# Side-chain replacements in a minibinder against an SCP domain-containing protein

The target was an SCP domain-containing protein.

Target sequence: MVRLVNDARRDHGCGPVTADPQLGAAAYSHAKDMVDHTYFSHTGLDGSSAQTRSEDAGFAGQGGWENIAAGQSDPAAVMDSWMKSPGHRANILNCDLNRLGVGYHPGKVDPAYGGGSWVQDFGTK

Starting binder sequence: EERLRREIEEYRERNAALVREYLERLREKRGIPERKFRFLMRNFLSHARFAAREARSPEEYRRAFREIALDVLRDFGGDREAFLRYLEENQ

The predicted pose of the binder on its target:
């Protein structure tokens, strides 16, 4: 995932993002929560946001830029979908961001969706 | 070319203001923390500007803007149809 993101950023003229373990923990927890509780939203059931989840995970910089997806079976498929969506694409290609955490959890967030829950949490520090 | 870019910029400026106004009212109604609102609004404006630079026509931009605006509305828990109606009625 991180390499696919950095390939797209390089082609756009941005510097790379570095994988961040705190953002990764936040992303994974949210991906799992969406599957475990059968919902699909940037807002957690506890009222949390990508920003507050990054803070709770100990990320020292500014977080809160998040992409979510459900149903894709591999990283390339989800990345392709995000790059076709204006808002998701804008997060990936935001040159001011320099950290990324990725989360994946198998299972359905909604009976109408396929398997797999994907979260990208970006930040800057 | 230059005329199309000006049309895109005018659309963005006017409609971003409409989105901000709508979401400010929704924020107060839903009790959304000011810090979360400021971050979501900054993120929305950044996305709208990014899409404007990529758009090749005003029509393409209007579609991208609509998607970006609906994405931020979801974070506020707003009604999609009412929001689109609001934007349409205030053009």
């Amino acid at each position: 995932m991180v390499r696919l993101v950095n390939d797209a950023r390089r082609d756009h003229g941005c510097g790379p993002v570095t994988a961040d373990p705190q953002l990764g923990a936040a992303a994974y927890s949210h991906a799992k929560d969406m599957v475990d509780h059968t919902y699909f939203s940037h807002t957690g059931l506890d009222g949390s946001s990508a920003q507050t989840r990054s803070e709770d995970a100990g990320f020292a910089g500014q977080g809160g830029w998040e992409n979510i997806a459900a149903g894709q079976s591999d990283p390339a498929a989800v990345m392709d979908s995000w790059m076709k969506s204006p808002g998701h694409r804008a997060n990936i290609l935001n040159c001011d961001l320099n950290r990324l955490g990725v989360g994946y959890h198998p299972g359905k967030v909604d009976p109408a969706y396929g398997g797999g829950s994907w979260v990208q949490d970006f930040g800057t520090k | 070319e230059e005329r199309l870019r000006r049309e895109i910029e005018e659309y963005r400026e006017r409609n971003a203001a409409l989105v901000r106004e709508y979401l400010e009212r929704l924020r107060e109604k839903r009790g959304i923390p000011e810090r979360k609102f400021r971050f979501l609004m900054r993120n929305f404006l950044s996305h709208a500007r990014f899409a404007a630079r990529e758009a090749r026509s005003p029509e393409e931009y209007r579609r991208a803007f609509r998607e970006i605006a609906l994405d931020v509305l979801r974070d506020f828990g707003g009604d999609r149809e009412a929001f689109l109606r609001y934007l349409e009625e205030n053009q």

All structures and binding effects described here were computed, and experiments would be needed to confirm them.

## 1. F39Y/N43D/F50D

The first variant altered three residues in binder helix 2. Phe39 had rested against the target's Gln51, Gln62, Gly64 and Trp65, Asn43 had hydrogen-bonded to its Trp65, and Phe50 had nestled among its His12, Arg89, Ala90 and Leu93.

The variant was a far poorer predicted binder than the starting design, which served as the reference. It could not be placed reliably on the target. Putting a charge into Phe50's largely nonpolar site was a plausible cause, although the three effects were not separated.

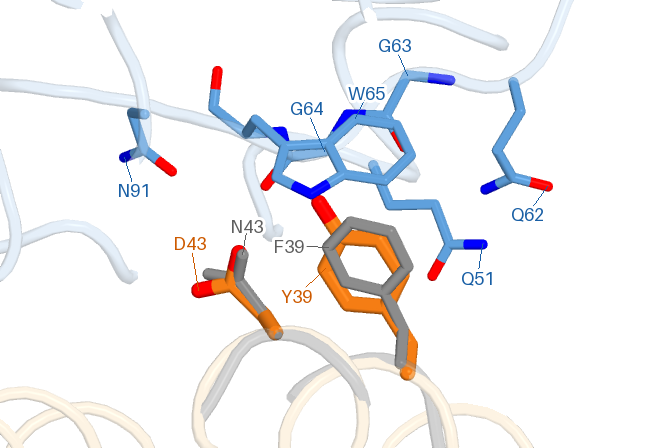
F39Y and N43D overlaid on the reference pose, with old side chains gray, new ones orange, and target Gln51, Gln62, Gly63, Gly64, Trp65 and Asn91 blue. Here and below, any dashes link polar atoms that lie close in one sampled model; the text counts only contacts that most of the models share.

## 2. R42S/N43F/E54Q

In the same helix, Arg42 had grazed target Gln62 and Trp65, Asn43 had bonded to that tryptophan, and Glu54 had formed a salt bridge with target Arg89. Replacing all three put the variant far behind in the prediction, with no dependable binding geometry. The lost charge pair or the bulk of phenylalanine may have contributed.

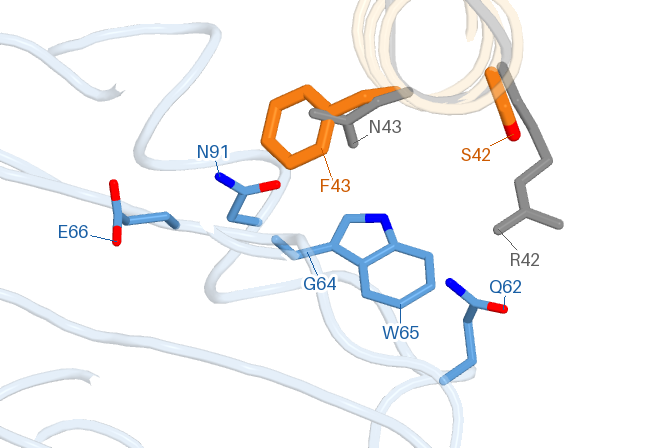
N43F and R42S on the reference pose, beside target Gln62, Gly64, Trp65, Glu66 and Asn91.

## 3. R80L

Leucine replaced Arg80, a residue in binder helix 4 with no persistent target contact. The result was a much poorer predicted binder whose position on the target was uncertain. The interface contacts did not explain this.

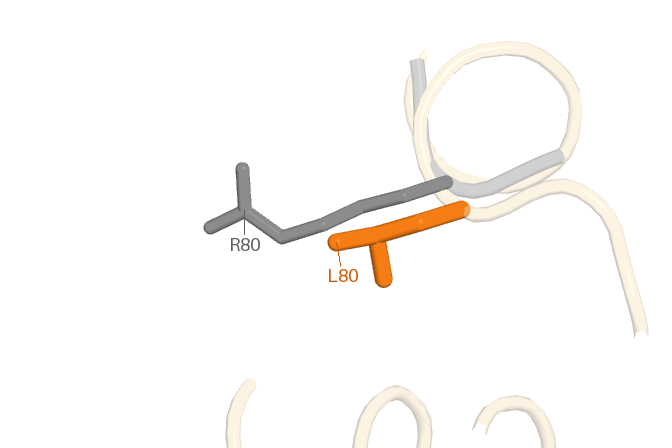
R80L on the reference pose, with no target residue near enough to be drawn.

## 4. D75L

Binder Asp75, in helix 3, had only brushed target His42 and Thr43. With leucine there, the variant came out far behind in the prediction and lacked a well-defined bound position. A hydrocarbon side chain probably suited this polar loop badly.

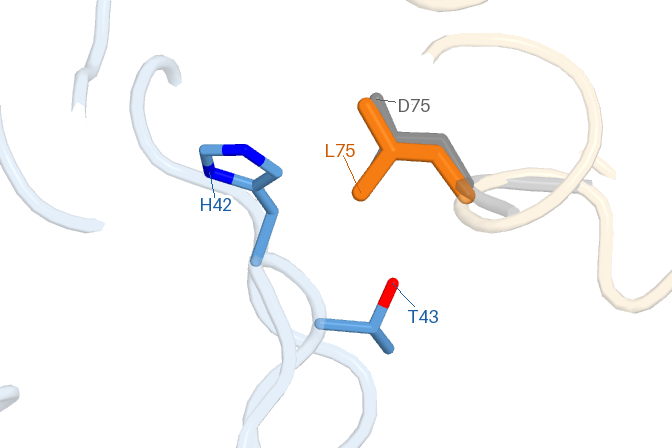
D75L superimposed on the reference pose, near target His42 and Thr43.

## 5. R35L

Arg35 in binder helix 2, the salt-bridge partner of target Glu55, became leucine. This variant was a poorer predicted binder, and no reliable complex emerged. Leucine cannot pair with a carboxylate, so the missing bridge was a likely cause.

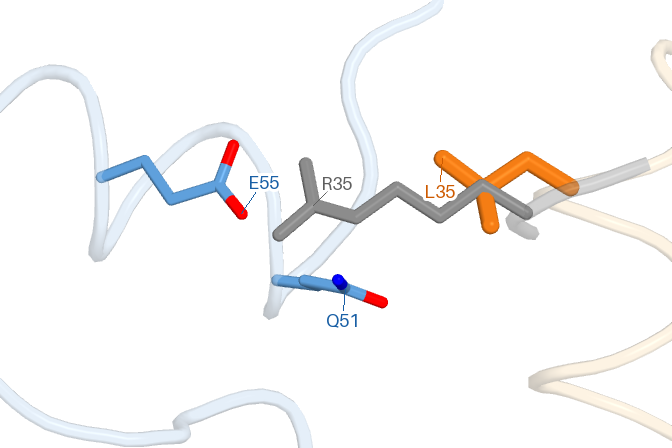
R35L with target Gln51 and Glu55.

## 6. H47V

Valine replaced His47 of binder helix 2, which had lain against target Gly87 and Ala90 and hydrogen-bonded to target Asn91. The prediction put the variant behind the reference and left its placement unresolved. Short and nonpolar, valine presumably supplied neither the reach nor the hydrogen bond this site favored.

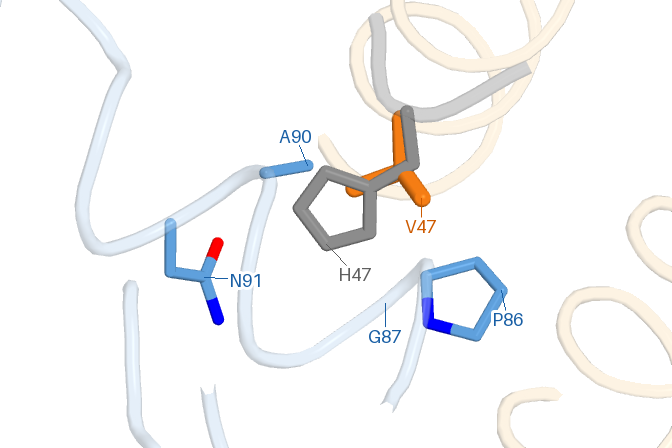
H47V with target Pro86, Gly87, Ala90 and Asn91.

## 7. E54M

Binder Glu54, which both leaned on target Arg89 and paired with its charge, was changed to methionine. The variant proved a far poorer predicted binder, without a trustworthy bound arrangement. Methionine kept a long side chain, suggesting that the charge was what mattered.

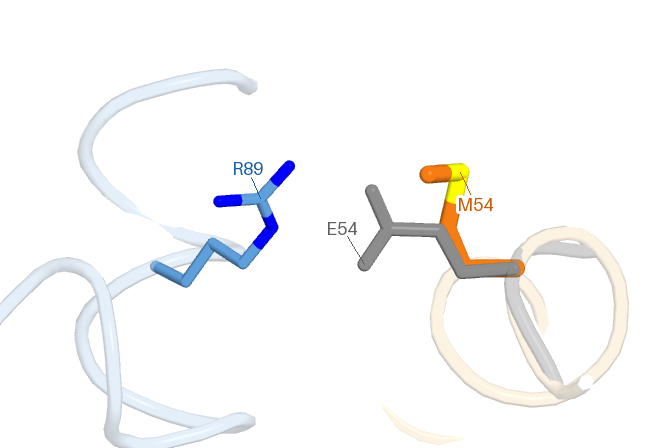
E54M on the reference pose, next to target Arg89.

## 8. D75N

Binder Asp75, at the fringe of target His42 and Thr43, was exchanged for its neutral amide, asparagine. This variant fell far behind in the prediction and had no clear seat on the target. Polarity alone, at aspartate's length, was apparently insufficient.

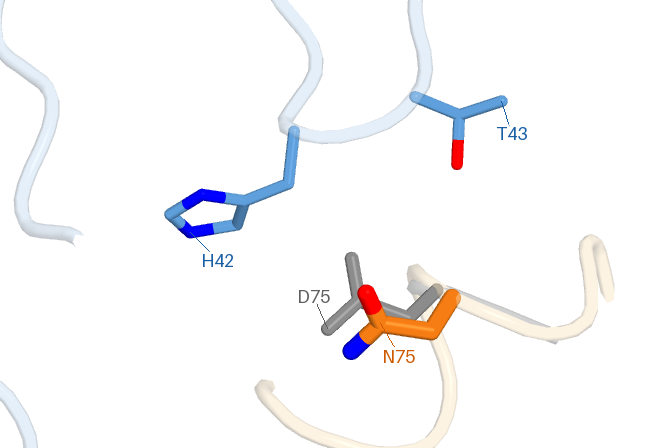
D75N overlaid on the reference pose, with target His42 and Thr43.

## 9. D75E

Glutamate lengthened binder Asp75 by one methylene group, keeping the charge that had skimmed target His42 and Thr43. The variant was a better predicted binder and became the reference.

Glu75 hydrogen-bonded to the target's Ser41 and Thr43 and to the backbone of its His42 and Thr43, while lying against His42. The extra length probably brought the carboxylate within reach of the loop's donors. Taken with the leucine and asparagine results, this suggested a need for both charge and reach.

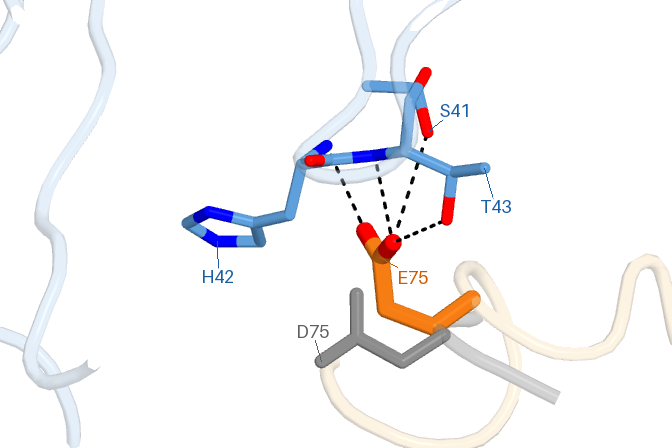
D75E with target Ser41, His42 and Thr43.

## 10. K36L/N43M/R63E

In binder helix 2, Lys36 had touched and hydrogen-bonded to target Thr43, while Asn43 had bonded to target Trp65 and the Gly64 backbone. Arg63, in binder helix 3, had no lasting target contact. The triple replacement came out far ahead in the prediction and was carried forward as the reference.

Leu36 only grazed target Thr43 and Ser49, Met43 settled against target Trp65, and Glu63 found no steady partner. Elsewhere, binder Phe39 gained packing with target Ser49, and binder His47 with target Asn91. A nonpolar neighbor may have suited the tryptophan, but this variant alone could not apportion the gain.

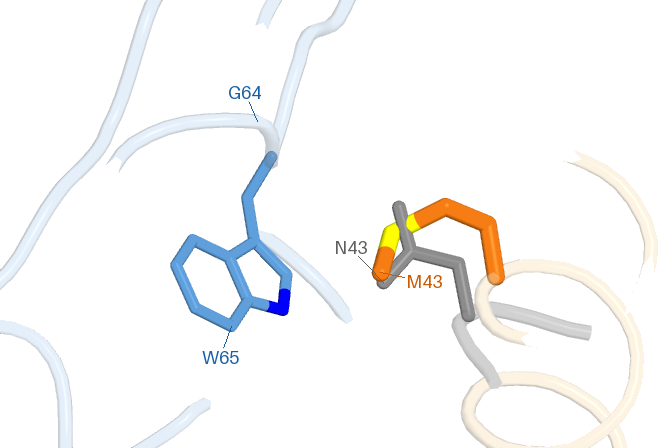
N43M with target Gly64 and Trp65.

## 11. F50A/E54D/E67D

Three binder side chains were shortened. Phe50 had contacted the target's His12, Arg89, Ala90 and Leu93, Glu54 had paired with its Arg89, and Glu67 in helix 3 had rested on its Pro86. A much poorer predicted binder resulted, with no settled orientation. Loss of the aromatic ring, the reduced reach of the acids, or both could have been responsible.

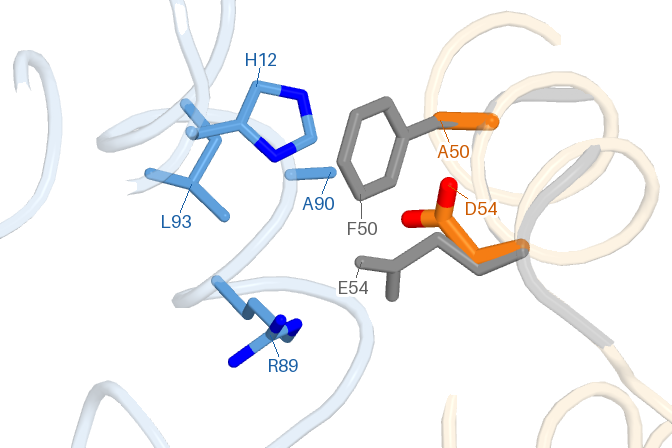
F50A and E54D on the reference pose, with target His12, Arg89, Ala90 and Leu93.

## 12. F39D

Aspartate replaced binder Phe39, which in this reference lay against target Ser49, Gln51 and Gly64. The variant came out ahead in the prediction and took over as the reference.

Asp39 stayed in contact with target Ser49 and Gln51 and added a hydrogen bond to the serine. Binder Arg35 now packed against target Thr52, and binder Leu36 against target Thr43 and Ser49. A small hydrogen-bond acceptor seemed to match this polar patch better than a ring, perhaps also letting the helix sit closer.

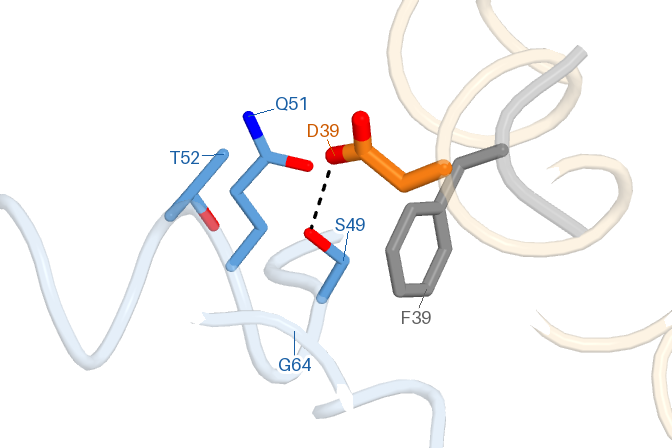
F39D with target Ser49, Gln51, Thr52 and Gly64.

## 13. D39L

Binder Asp39, with its contacts to target Ser49 and Gln51, gave way to the similarly branched but nonpolar leucine. This was a far poorer predicted binder.

Leu39 retained only the contact with target Gln51. The binder's Arg35, Leu36 and Arg42 also lost their packing against target Thr52, Ser49 and Gln62, respectively. The benefit of aspartate therefore appeared to depend on its polar group, beyond simple removal of the ring.

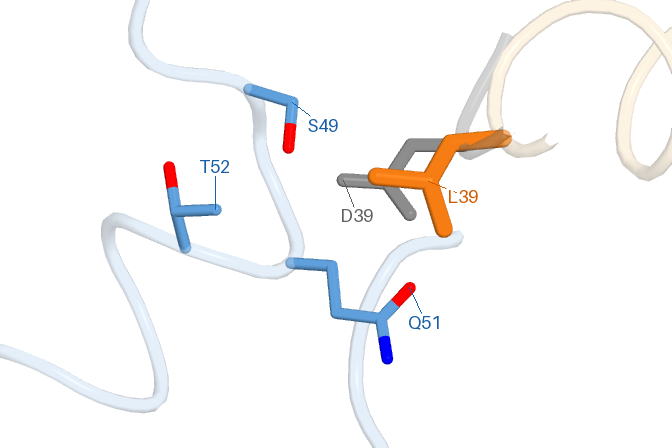
D39L with target Ser49, Gln51 and Thr52.

## 14. A64T

Ala64 of binder helix 3, which sat against target Pro86, became threonine. The variant came out about level in the prediction and was not adopted. Thr64 touched the same proline, so its added hydroxyl and methyl groups apparently offered little.

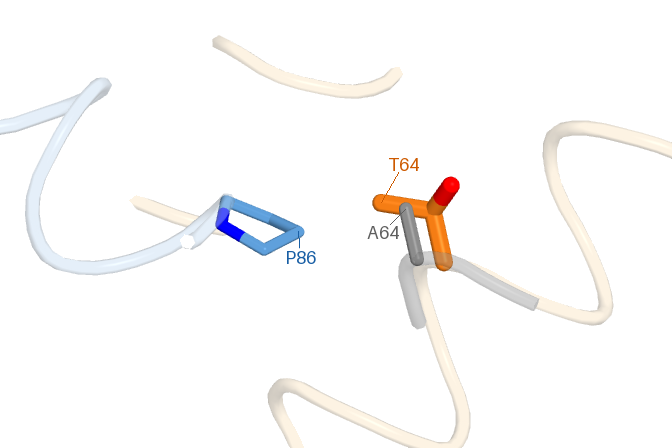
A64T with target Pro86.

## 15. M43P

Proline replaced binder Met43, by now in contact with target His42, Trp65 and Glu66. Predicted binding was essentially unchanged, and the reference stood.

Pro43 made only glancing contact with target Gly64 and Trp65. Binder Ser46 lost its hydrogen bond to that tryptophan, and binder Arg35 its packing against target Thr52. These losses did not explain the even result, especially as proline usually strains a helix, but methionine's packing seemed dispensable.

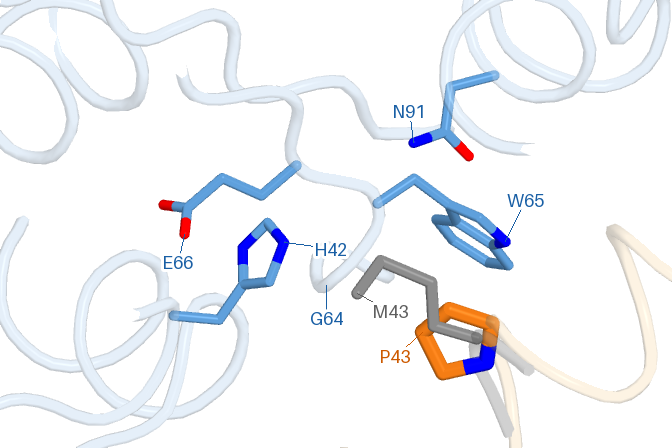
M43P with target His42, Gly64, Trp65, Glu66 and Asn91.

## 16. L40H/H47Q/A82P

In binder helix 2, Leu40 had lightly touched target His42 and Thr43. Binder His47 had packed against target Gly87, Ala90 and Asn91, hydrogen-bonding to Asn91 and the Gly87 backbone, while Ala82 in binder helix 4 had no regular target contact. The variant finished roughly even with the reference in the prediction and was not kept.

Gln47 reproduced histidine's contacts, suggesting that an amide could do what valine could not, and His40 hydrogen-bonded to target Thr43. Binder Ser46 gained a hydrogen bond to target Asn94, and binder Ile68 a contact with target Gly87. However, binder Arg42 lost interactions with target Gln62 and Gly63, and binder Glu75 its packing against target Ser41. The gains and losses may have cancelled.

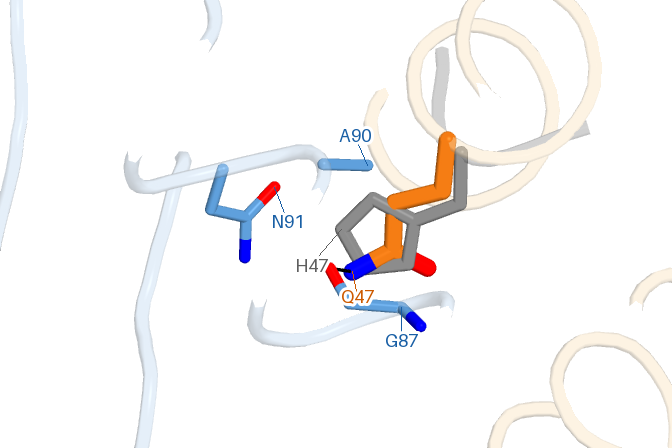
H47Q with target Gly87, Ala90 and Asn91.

## 17. R42Q

Binder Arg42 had hydrogen-bonded to the target's Gln51 and Gly63 backbone while lying along its Gln62 and Trp65. With glutamine there, the variant was a comparable predicted binder, and the reference was retained. Gln42 scarcely reached target Gln51 and Gln62, implying that arginine's contacts brought little net benefit.

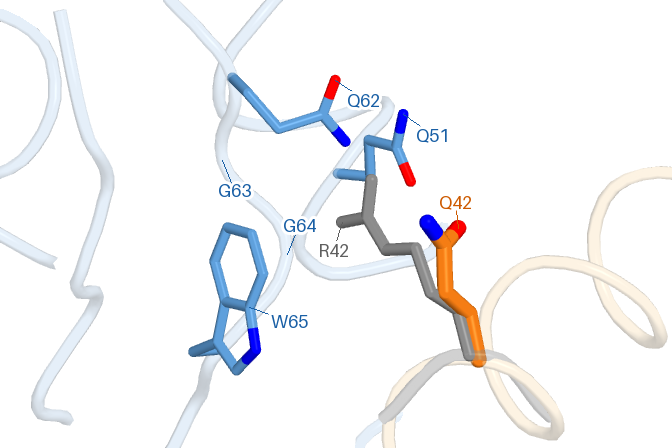
R42Q with target Gln51, Gln62, Gly63, Gly64 and Trp65.

## 18. M43N

Binder Met43, packed against target His42, Trp65 and Glu66, was returned to the original asparagine. The variant came out behind in the prediction.

Asn43 bonded to the backbone of target Gly64, but hydrogen bonds from binder Ser46 to target Trp65 and from binder His47 to the target's Gly87 backbone disappeared. This reversal suggested that N43M had contributed to the gain in variant 10. Since proline was tolerated, the cost of burying a polar amide may have mattered more than the lost packing.

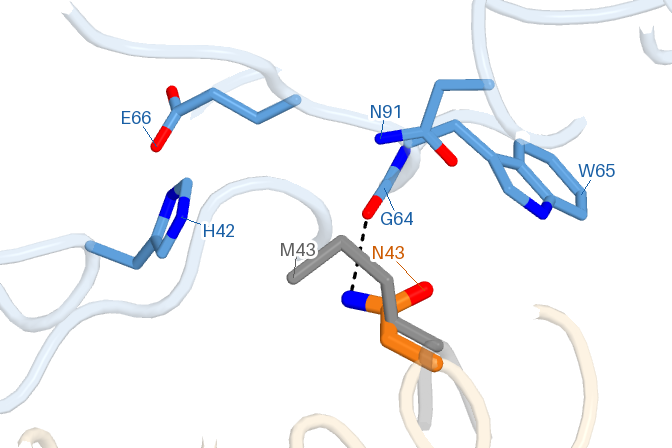
M43N with target His42, Gly64, Trp65, Glu66 and Asn91.

## 19. R42S

Serine replaced binder Arg42, removing the long side chain that had reached target Gln51, Gln62, Gly63 and Trp65. The prediction placed the variant about level with the reference, which stayed in place. Ser42 made no sustained target contact. As the glutamine result had suggested, arginine's interactions may have only just repaid the cost of ordering and desolvating it.

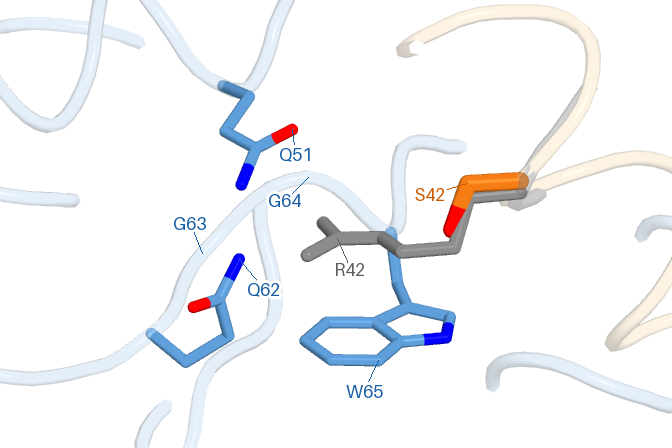
R42S with target Gln51, Gln62, Gly63, Gly64 and Trp65.

## The final design and the target's preferences

The best design was variant 12, carrying K36L/F39D/N43M/R63E/D75E. It was a far better predicted binder than the starting design, and its interface was modelled with confidence.

Final binder sequence: EERLRREIEEYRERNAALVREYLERLREKRGIPERLFRDLMRMFLSHARFAAREARSPEEYREAFREIALDVLREFGGDREAFLRYLEENQ

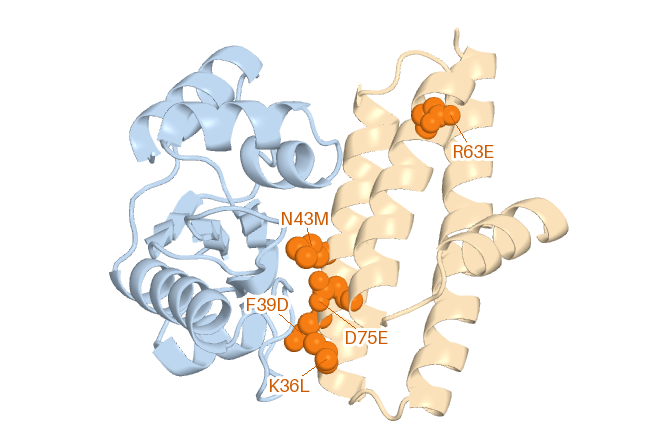
The whole final complex, with the target pale blue, the binder pale orange, and side chains that differ from the start as orange spheres.

The predictions favored acidic side chains of suitable length against the target's polar loops: binder Glu75 at target Ser41, His42 and Thr43, and binder Asp39 at target Ser49. Beside target Trp65, they preferred a nonpolar residue at binder position 43 to asparagine. Binder position 47 appeared to need a hydrogen-bonding side chain, histidine or possibly glutamine, that could reach target Gly87 and Asn91.

They also favored keeping the salt bridges from binder Arg35 to target Glu55 and from binder Glu54 to target Arg89. Binder Phe50 covered the patch around target Ala90 and Leu93, although it was never replaced alone. The binder's Ala64, Glu67 and Ile68 gathered around target Pro86, and its Leu36, Ser46 and Arg74 added further contacts. Binder position 42 accepted shorter polar residues despite arginine's extensive contacts, and position 64 accepted threonine.

The binder choices to avoid, according to the predictions, were leucine at 35, 39 or 75, valine at 47, methionine at 54, and asparagine at 43 or 75. Leucine at 80 was also disfavored, for reasons the contacts did not reveal. Overall, predicted binding depended more on matching each patch in polarity and reach than on adding hydrophobic bulk.